The target is a Rap1a immunity protein domain-containing protein from Sphingomonas. Its binding site spans several helices and the loops beside them, mixing hydrophobic side chains with polar and charged ones.

Target sequence: MKTILMAVALTVTLASPANAAMDVNTFLTKVAALKAKGMRALFSSDIGLLKREAGAAVTQIDAEKKARAKAGQPPLYCSPEGKKMSSDEMIAGLQEIPAAQRGMSLKDGFLRVIARRNPCP

The starting design is a 64-residue, three-helix minibinder: MTRRELVEANAEVMGFLFSREELREIIREIRESDRSPEEKRAMIRALRRVLRDRERLFRELLAA

This is the structural model for those sequences.
Amino acid sequence: MKTILMAVALTVTLASPANAAMDVNTFLTKVAALKAKGMRALFSSDIGLLKREAGAAVTQIDAEKKARAKAGQPPLYCSPEGKKMSSDEMIAGLQEIPAAQRGMSLKDGFLRVIARRNPCP
Amino acid sequence: MTRRELVEANAEVMGFLFSREELREIIREIRESDRSPEEKRAMIRALRRVLRDRERLFRELLAA
């Protein structure tokens, strides 16, 4: 993300507001709305949005994981070999986040769940 | 994109948003619907495929 906040910064908007990533609360709300459609979910227009947002969150976490490993920094989580996580496990994990904290980004939400369930020694 | 391709693409996303039991409930709803047998078969096949691998989205993150 570019940050030219200082140029106009003394008053700037570049700090920006920009394109905030979808937060956990919004993601869970849209998932619940999709589930309420039943079989009509197979034709929902919201599916593409949710796919893109979940995929972006995964990509961001993977990029950070790789950057930390390259920099020699402690890892964000430590998964055992063969560890798996299903979608309902992730959704349940997000729902365990206190409602007051669900303004965090979807990336941070996914990471919170993964790290809690895959702690480093 | 054909109708079959759309159903398959959307089912794939549903595979990582819905629980196994929720997907089974949708399959039952399809069976009870007024859709043609061919449509039902395509929709059910797509949903059964995703029931077999619901960990795909996070596999990369959890790999060593």
């Amino acid at each position: 993300m570019k940050t030219i906040l200082m140029a106009v910064a003394l008053t700037v908007t570049l700090a920006s507001p920009a394109n905030a990533a979808m937060d956990v609360n919004t993601f869970l709300t849209k998932v619940a709305a999709l589930k309420a459609k039943g079989m009509r979910a197979l034709f929902s227009s919201d599916i593409g949005l949710l796919k893109r947002e979940a995929g972006a969150a995964v990509t961001q976490i993977d990029a950070e994981k790789k950057a930390r490993a390259k920099a020699g920094q402690p890892p964000l989580y430590c998964s055992p070999e063969g560890k798996k996580m299903s979608s309902d496990e992730m959704i349940a994990g997000l729902q365990e986040i206190p409602a007051a904290q669900r303004g965090m980004s979807l990336k941070d939400g996914f990471l919170r769940v993964i790290a809690r369930r895959n702690p480093c020694p | 994109m054909t109708r079959r391709e759309l159903v398959e693409a959307n089912a794939e996303v549903m595979g990582f948003l819905f629980s196994r039991e929720e997907l089974r409930e949708i399959i039952r709803e399809i069976r009870e619907s007024d859709r043609s047998p061919e449509e039902k078969r395509a929709m059910i096949r797509a949903l059964r495929r995703v029931l077999r691998d619901r960990e795909r989205l996070f596999r990369e993150l959890l790999a060593a």

Each round mutates the template, meaning the best design so far. All structures and binding effects here are computed rather than measured, so they may be mistaken.

## Round 1: E22D

E22D is predicted to render the binder less potent. In the binder's second helix, Glu22 both lies against target Lys35 and forms a salt bridge with it. Aspartate keeps the salt bridge but, being one carbon shorter, loses the packing, and binder Leu17 loses its backbone hydrogen bond to the same lysine. Reach seems to matter as well as charge, and Glu22 stays.

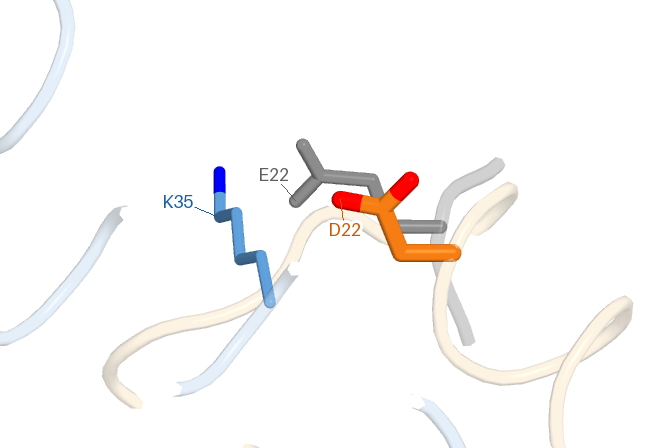
E22D beside target Lys35, with the old side chain in gray, the new one in orange and target residues in blue. Only one of the repeated predictions is pictured each time, with dashes for its possible hydrogen bonds; the text follows the consensus of the predictions, so the two can differ.

## Round 2: L61K

With L61K, modelled binding is about the same. Leu61, late in the binder's third helix, touches target Val58, Ile61 and Asp62, while lysine finds no lasting partner. Those contacts apparently contribute little overall. With nothing gained, the template keeps leucine.

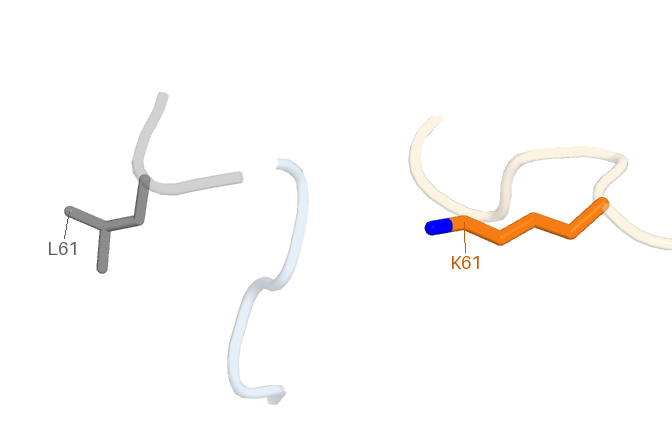
L61K, with the old binder laid onto the new pose and no target residue near enough to draw.

## Round 3: R54K

Introducing R54K increases the binder's predicted affinity. Arg54, in the third helix, makes a salt bridge with target Asp88 and a backbone hydrogen bond with target Ser87. Lysine keeps both and adds a further hydrogen bond to Ser87, suggesting that the more compact positive group suits this polar patch. R54K joins the template.

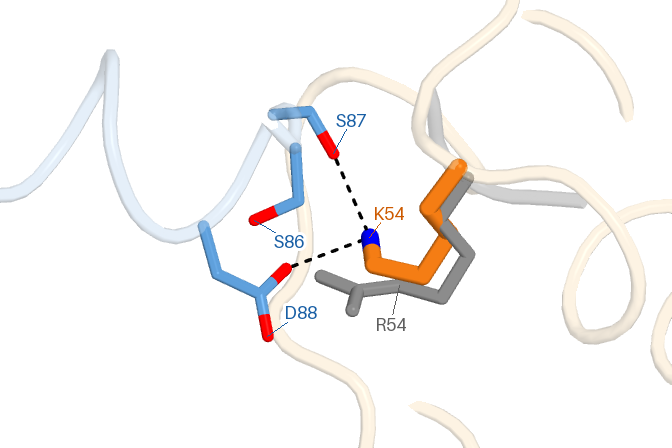
R54K beside target Ser86, Ser87 and Asp88.

## Round 4: E55M

E55M leaves the binder less potent in the prediction. Methionine rests against target Lys84, Met85 and Ser86, just as glutamate does, but neighbouring binder Lys54 loses its backbone hydrogen bond to target Ser87. An acidic side chain may seat the third helix better beside this lysine-bearing loop. Glu55 stays.

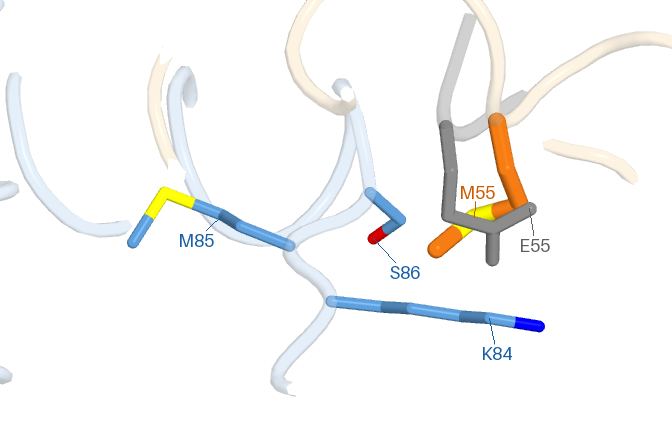
E55M against target Lys84, Met85 and Ser86.

## Round 5: F18Q

The forecast for F18Q is far worse binding. From the loop after the binder's first helix, Phe18 presses against target Leu34 and Lys35. Glutamine holds on to Lys35 alone, probably because a polar amide cannot replace an aromatic ring against leucine. The template keeps Phe18.

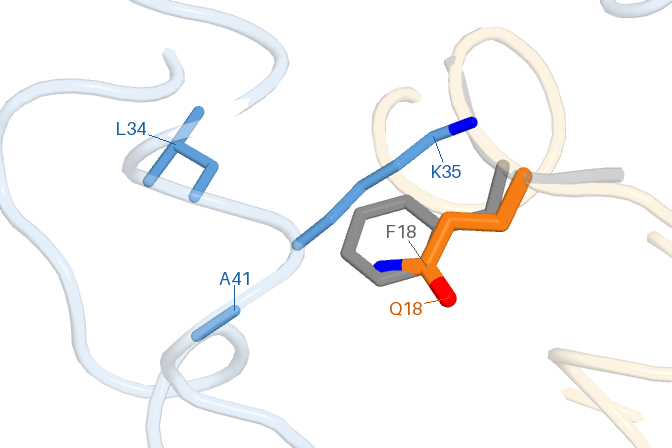
F18Q near target Leu34, Lys35 and Ala41.

## Round 6: N10V

Introducing N10V sharply decreases computed affinity. Asn10, in the binder's first helix, touches target Leu42 and Ile47 and hydrogen-bonds to the target backbone at Ala41, Leu42 and Ser44. Valine keeps the packing without the bonds, while binder Val7 and Leu47 lose contact with target Phe43 and Leu42, respectively. That wider loosening hints at a shape problem, since valine branches right next to the backbone. The mutation is dropped.

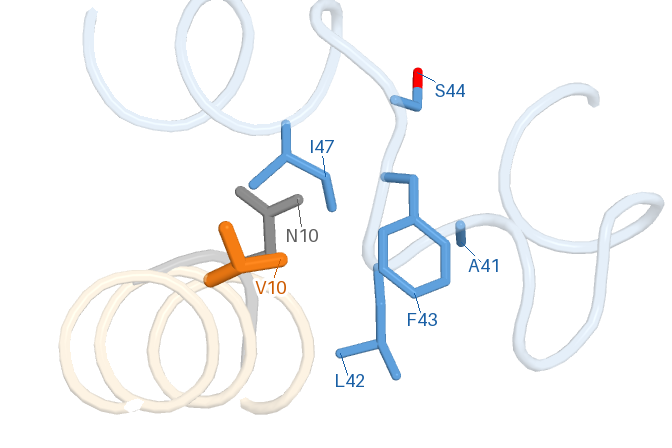
N10V among target Ala41, Leu42, Phe43, Ser44 and Ile47.

## Round 7: A11S

A11S is expected to render the binder neither more nor less potent. Ala11 in the first helix only grazes target Leu42, and serine does the same. A small, neutral replacement seems to pass unnoticed, and the template is unchanged.

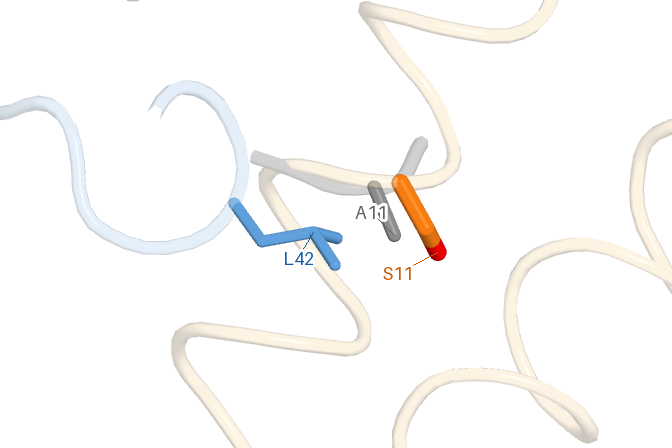
A11S beside target Leu42.

## Round 8: A11D

A11D makes the design bind far worse, according to the prediction. Aspartate loses alanine's light touch on target Leu42. Elsewhere, binder Leu17 leaves target Val31 and binder Lys54 loses its backbone bond to target Ser87, although binder Glu12 gains a salt bridge with target Lys51. A likely cause is the cost of placing a charge beside a hydrophobic surface. Ala11 stays.

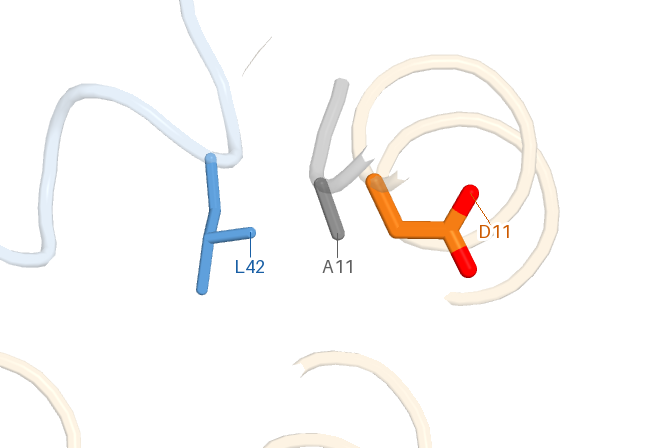
A11D beside target Leu42.

## Round 9: E22Y, E29A and E55L

Introducing E22Y, E29A and E55L together decreases predicted affinity. Binder Tyr22 still lies against target Lys35 but trades the salt bridge for a hydrogen bond to its backbone. Binder Ala29 gives up glutamate's hydrogen bond to the backbone of target Met39, along with most of the packing there. Binder Leu55 keeps target Ser86 but loses Lys84 and Met85. Any of these changes could contribute, and none is carried forward.

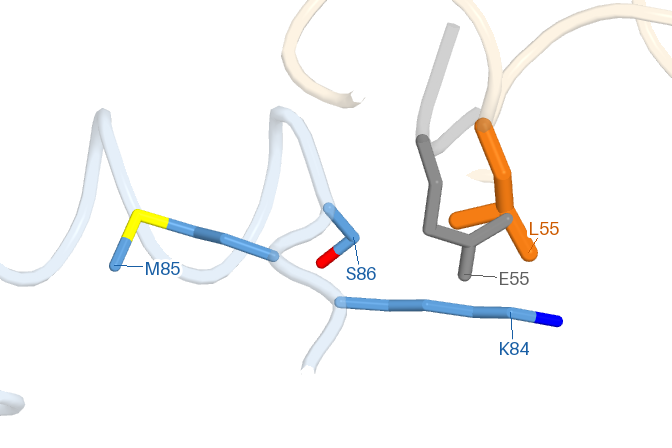
E55L with target Lys84, Met85 and Ser86.

## Round 10: E29L, E55R and L62I

E29L, E55R and L62I render the binder less potent as modelled. Binder Leu29 cannot make glutamate's bond to target Met39 and only brushes it. Binder Arg55 has no stable contact, perhaps because target Lys84 repels it. Binder Ile62 preserves leucine's contacts with target Ser79, Lys83, Lys84 and Met85. The first two mutations look likelier to be responsible, though the round cannot separate them. The template stands.

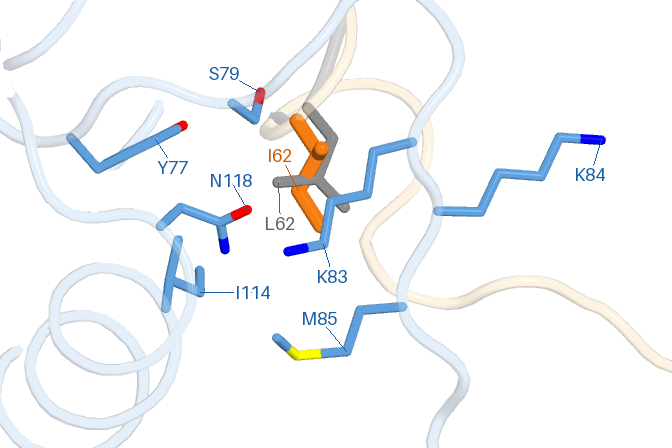
L62I among target residues including Ser79, Lys83, Lys84 and Met85.

## Round 11: A64M

The prediction for A64M is better binding. Alanine at the binder's last position has no steady partner, and methionine only skims target Val58, which hardly explains the gain. The benefit may come from a shifted pose: binder Met14 now meets target Ile47 and binder Phe16 meets target Ile91, while some backbone hydrogen bonds to target Ser87 and Asp88 disappear. A64M joins R54K in the template.

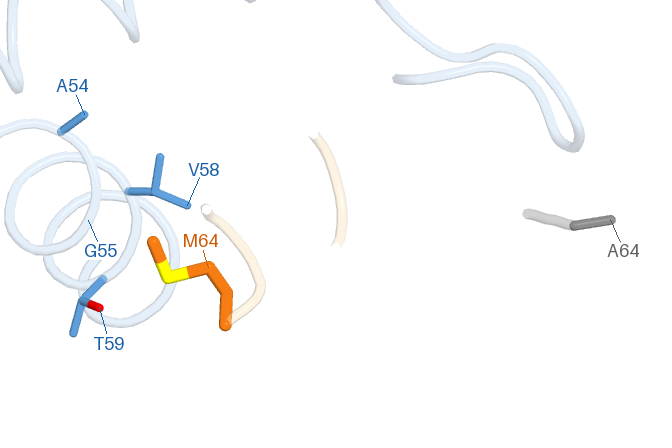
A64M near target Ala54, Gly55, Val58 and Thr59, with the old binder laid onto the new pose.

## Round 12: N10A, S19T and A63G

Introducing N10A, S19T and A63G increases computed affinity. Binder Ala10 sits against target Leu42 and Ile47 without asparagine's hydrogen bond to the Leu42 backbone. Binder Thr19 turns serine's glancing contact with target Asp88 into real packing, and binder Gly63 just reaches target Asp62, where alanine had no lasting contact.

No single mutation can take the credit, but the hydrogen bond at position 10 is evidently dispensable in this combination. All three enter the template.

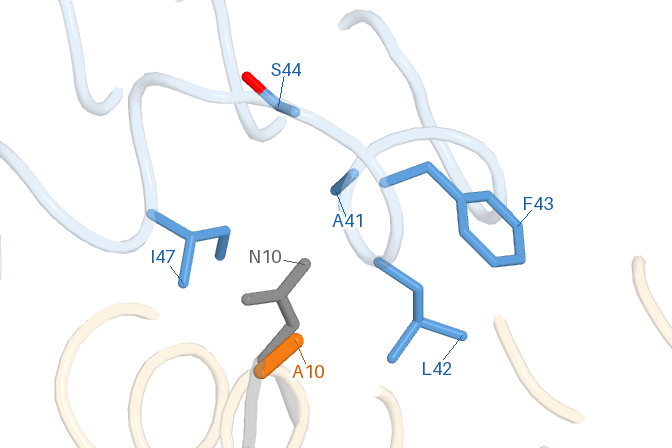
N10A among target Ala41, Leu42, Phe43, Ser44 and Ile47.

## Round 13: R35M

R35M leaves the binder's predicted potency about where it was. Arg35, in the loop after the second helix, touches target Met39 and Phe43, whereas methionine reaches only Met39. The lost contact seems to matter little, possibly because binder Met43 also covers target Phe43. The template retains Arg35.

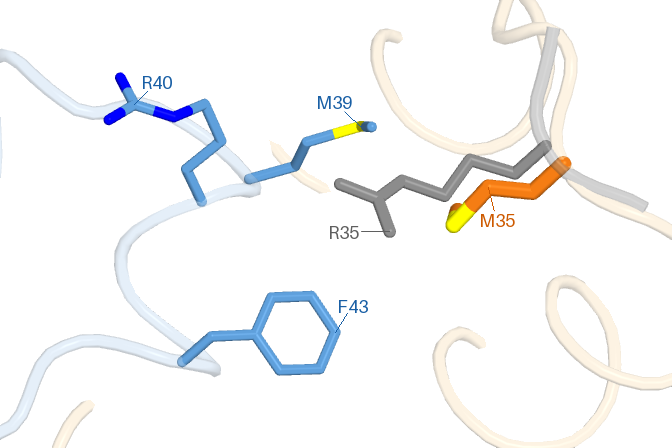
R35M beside target Met39, Arg40 and Phe43.

## Round 14: E29F

E29F is expected to make the design bind far worse. Glu29, in the binder's second helix, fits against target Gly38 and Met39 and hydrogen-bonds to the Met39 backbone. Phenylalanine keeps only the Met39 packing. Alanine and leucine lost the same bond in earlier combinations, so this single mutation strengthens the case for a hydrogen-bond acceptor here. Glu29 stays.

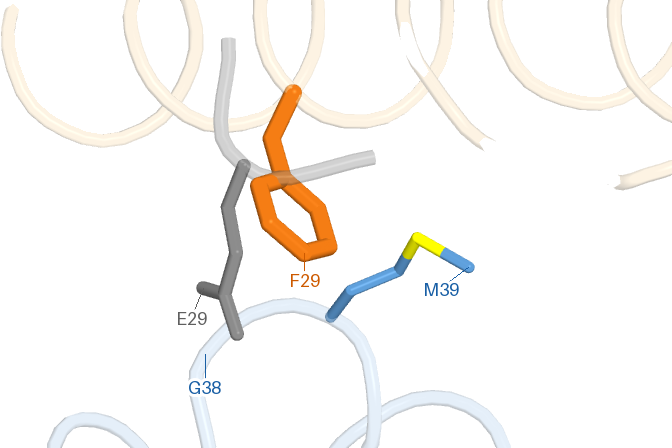
E29F beside target Gly38 and Met39.

## Round 15: A10I

Introducing A10I greatly decreases modelled affinity. Like alanine, isoleucine touches target Leu42 and Ile47, but binder Phe16, Leu17 and Glu29 lose their respective contacts with target Phe27, Val31 and Gly38. As with valine, a branched side chain here may wedge the surfaces apart. The template keeps Ala10.

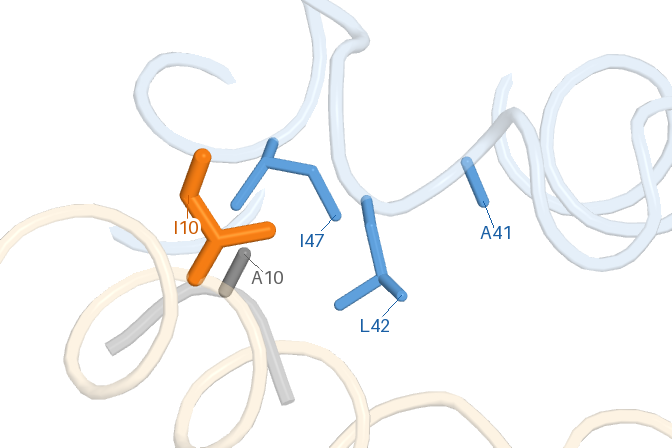
A10I near target Ala41, Leu42 and Ile47.

## Round 16: L47V, R59L and L61K

L47V, R59L and L61K are predicted to render the binder far less potent. Binder Val47 meets target Leu42 more fully than leucine does. Binder Leu59 removes arginine's like-charge pairing with target Lys84 and touches Met85 and Met90, while binder position 61 moves from target Lys51 to Val58 and Asp62.

These local contacts do not explain the drop. The pose also changes, however, and binder Phe16 loses target Phe27 and Ala54, which may outweigh any local benefit. All three mutations are discarded.

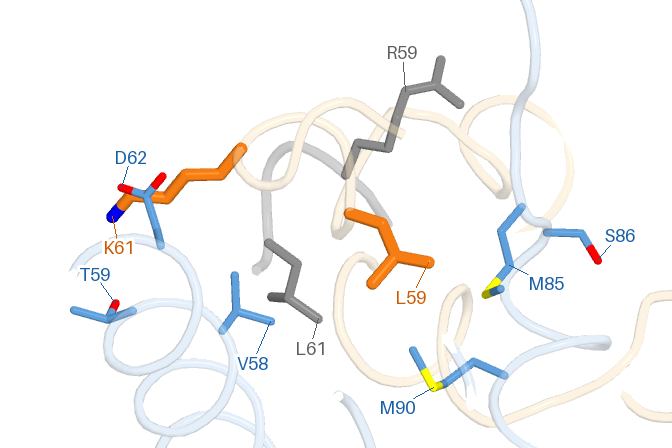
R59L and L61K near target residues including Val58, Asp62, Met85 and Met90, with the old binder laid onto the new pose.

## Round 17: F58N

With F58N, computed binding is worse. Phe58, in the binder's third helix, covers target Ser86, Ser87 and Met90. Asparagine offers a hydrogen bond to Ser87 instead, and binder Phe16 again loses target Phe27 and Ala54. The polar bond seems a poor exchange for the ring's broad surface, so Phe58 stays.

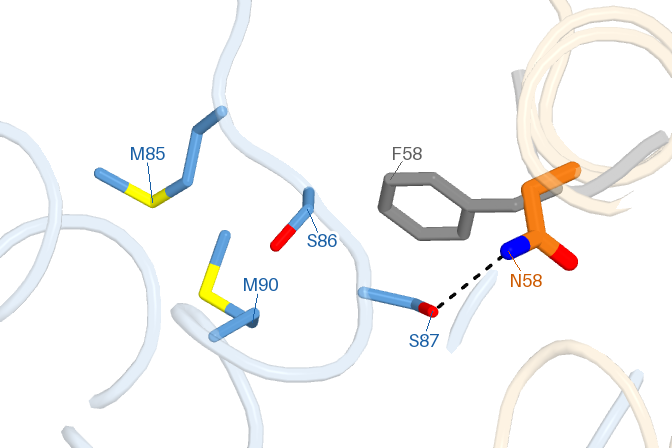
F58N beside target Met85, Ser86, Ser87 and Met90.

## The resulting design

The best design is the template from round 12, carrying N10A, S19T, R54K, A63G and A64M. It is predicted to bind far better than the starting design, and its interface is modelled with confidence.

Final sequence: MTRRELVEAAAEVMGFLFTREELREIIREIRESDRSPEEKRAMIRALRRVLRDKERLFRELLGM

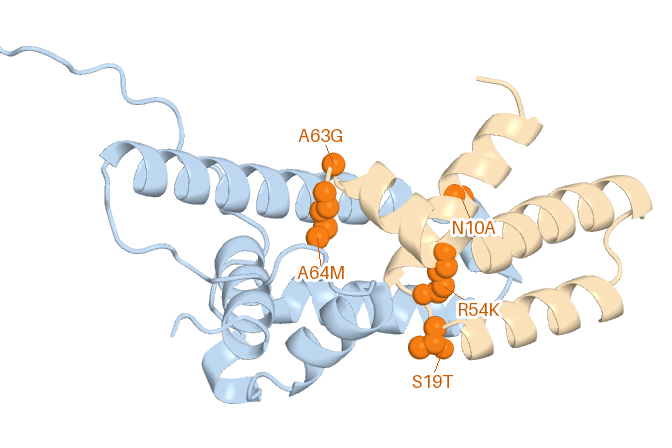
The final complex, with the target in pale blue, the binder in pale orange and side chains that differ from the start as orange spheres.

## What this target wants

The predictions favor a broad hydrophobic face. Binder Phe16, Leu17 and Phe18 together cover target Phe27, Val31, Leu34, Leu50 and Ile91, while binder Phe58 reaches target Met90. Single mutations support keeping the rings at positions 18 and 58 over polar amides. Binder Met14, Ile26, Ile30 and Met43 surround the target's stretch from Met39 to Phe43, though no round tests them.

Around that face, the favored polar residues have both suitable chemistry and suitable reach. These are binder Glu22 for target Lys35, binder Glu29 for the backbone of target Met39, and binder Lys54 and Glu55 for the target's Ser86 to Asp88 patch. Every design that replaces one of those glutamates has weaker predicted binding.

Near target Leu42, the predictions favor small, uncharged side chains on the binder: alanine at position 10, and alanine or serine at 11. They argue against valine or isoleucine at 10 and aspartate at 11, each of which disturbs contacts well beyond the mutated residue.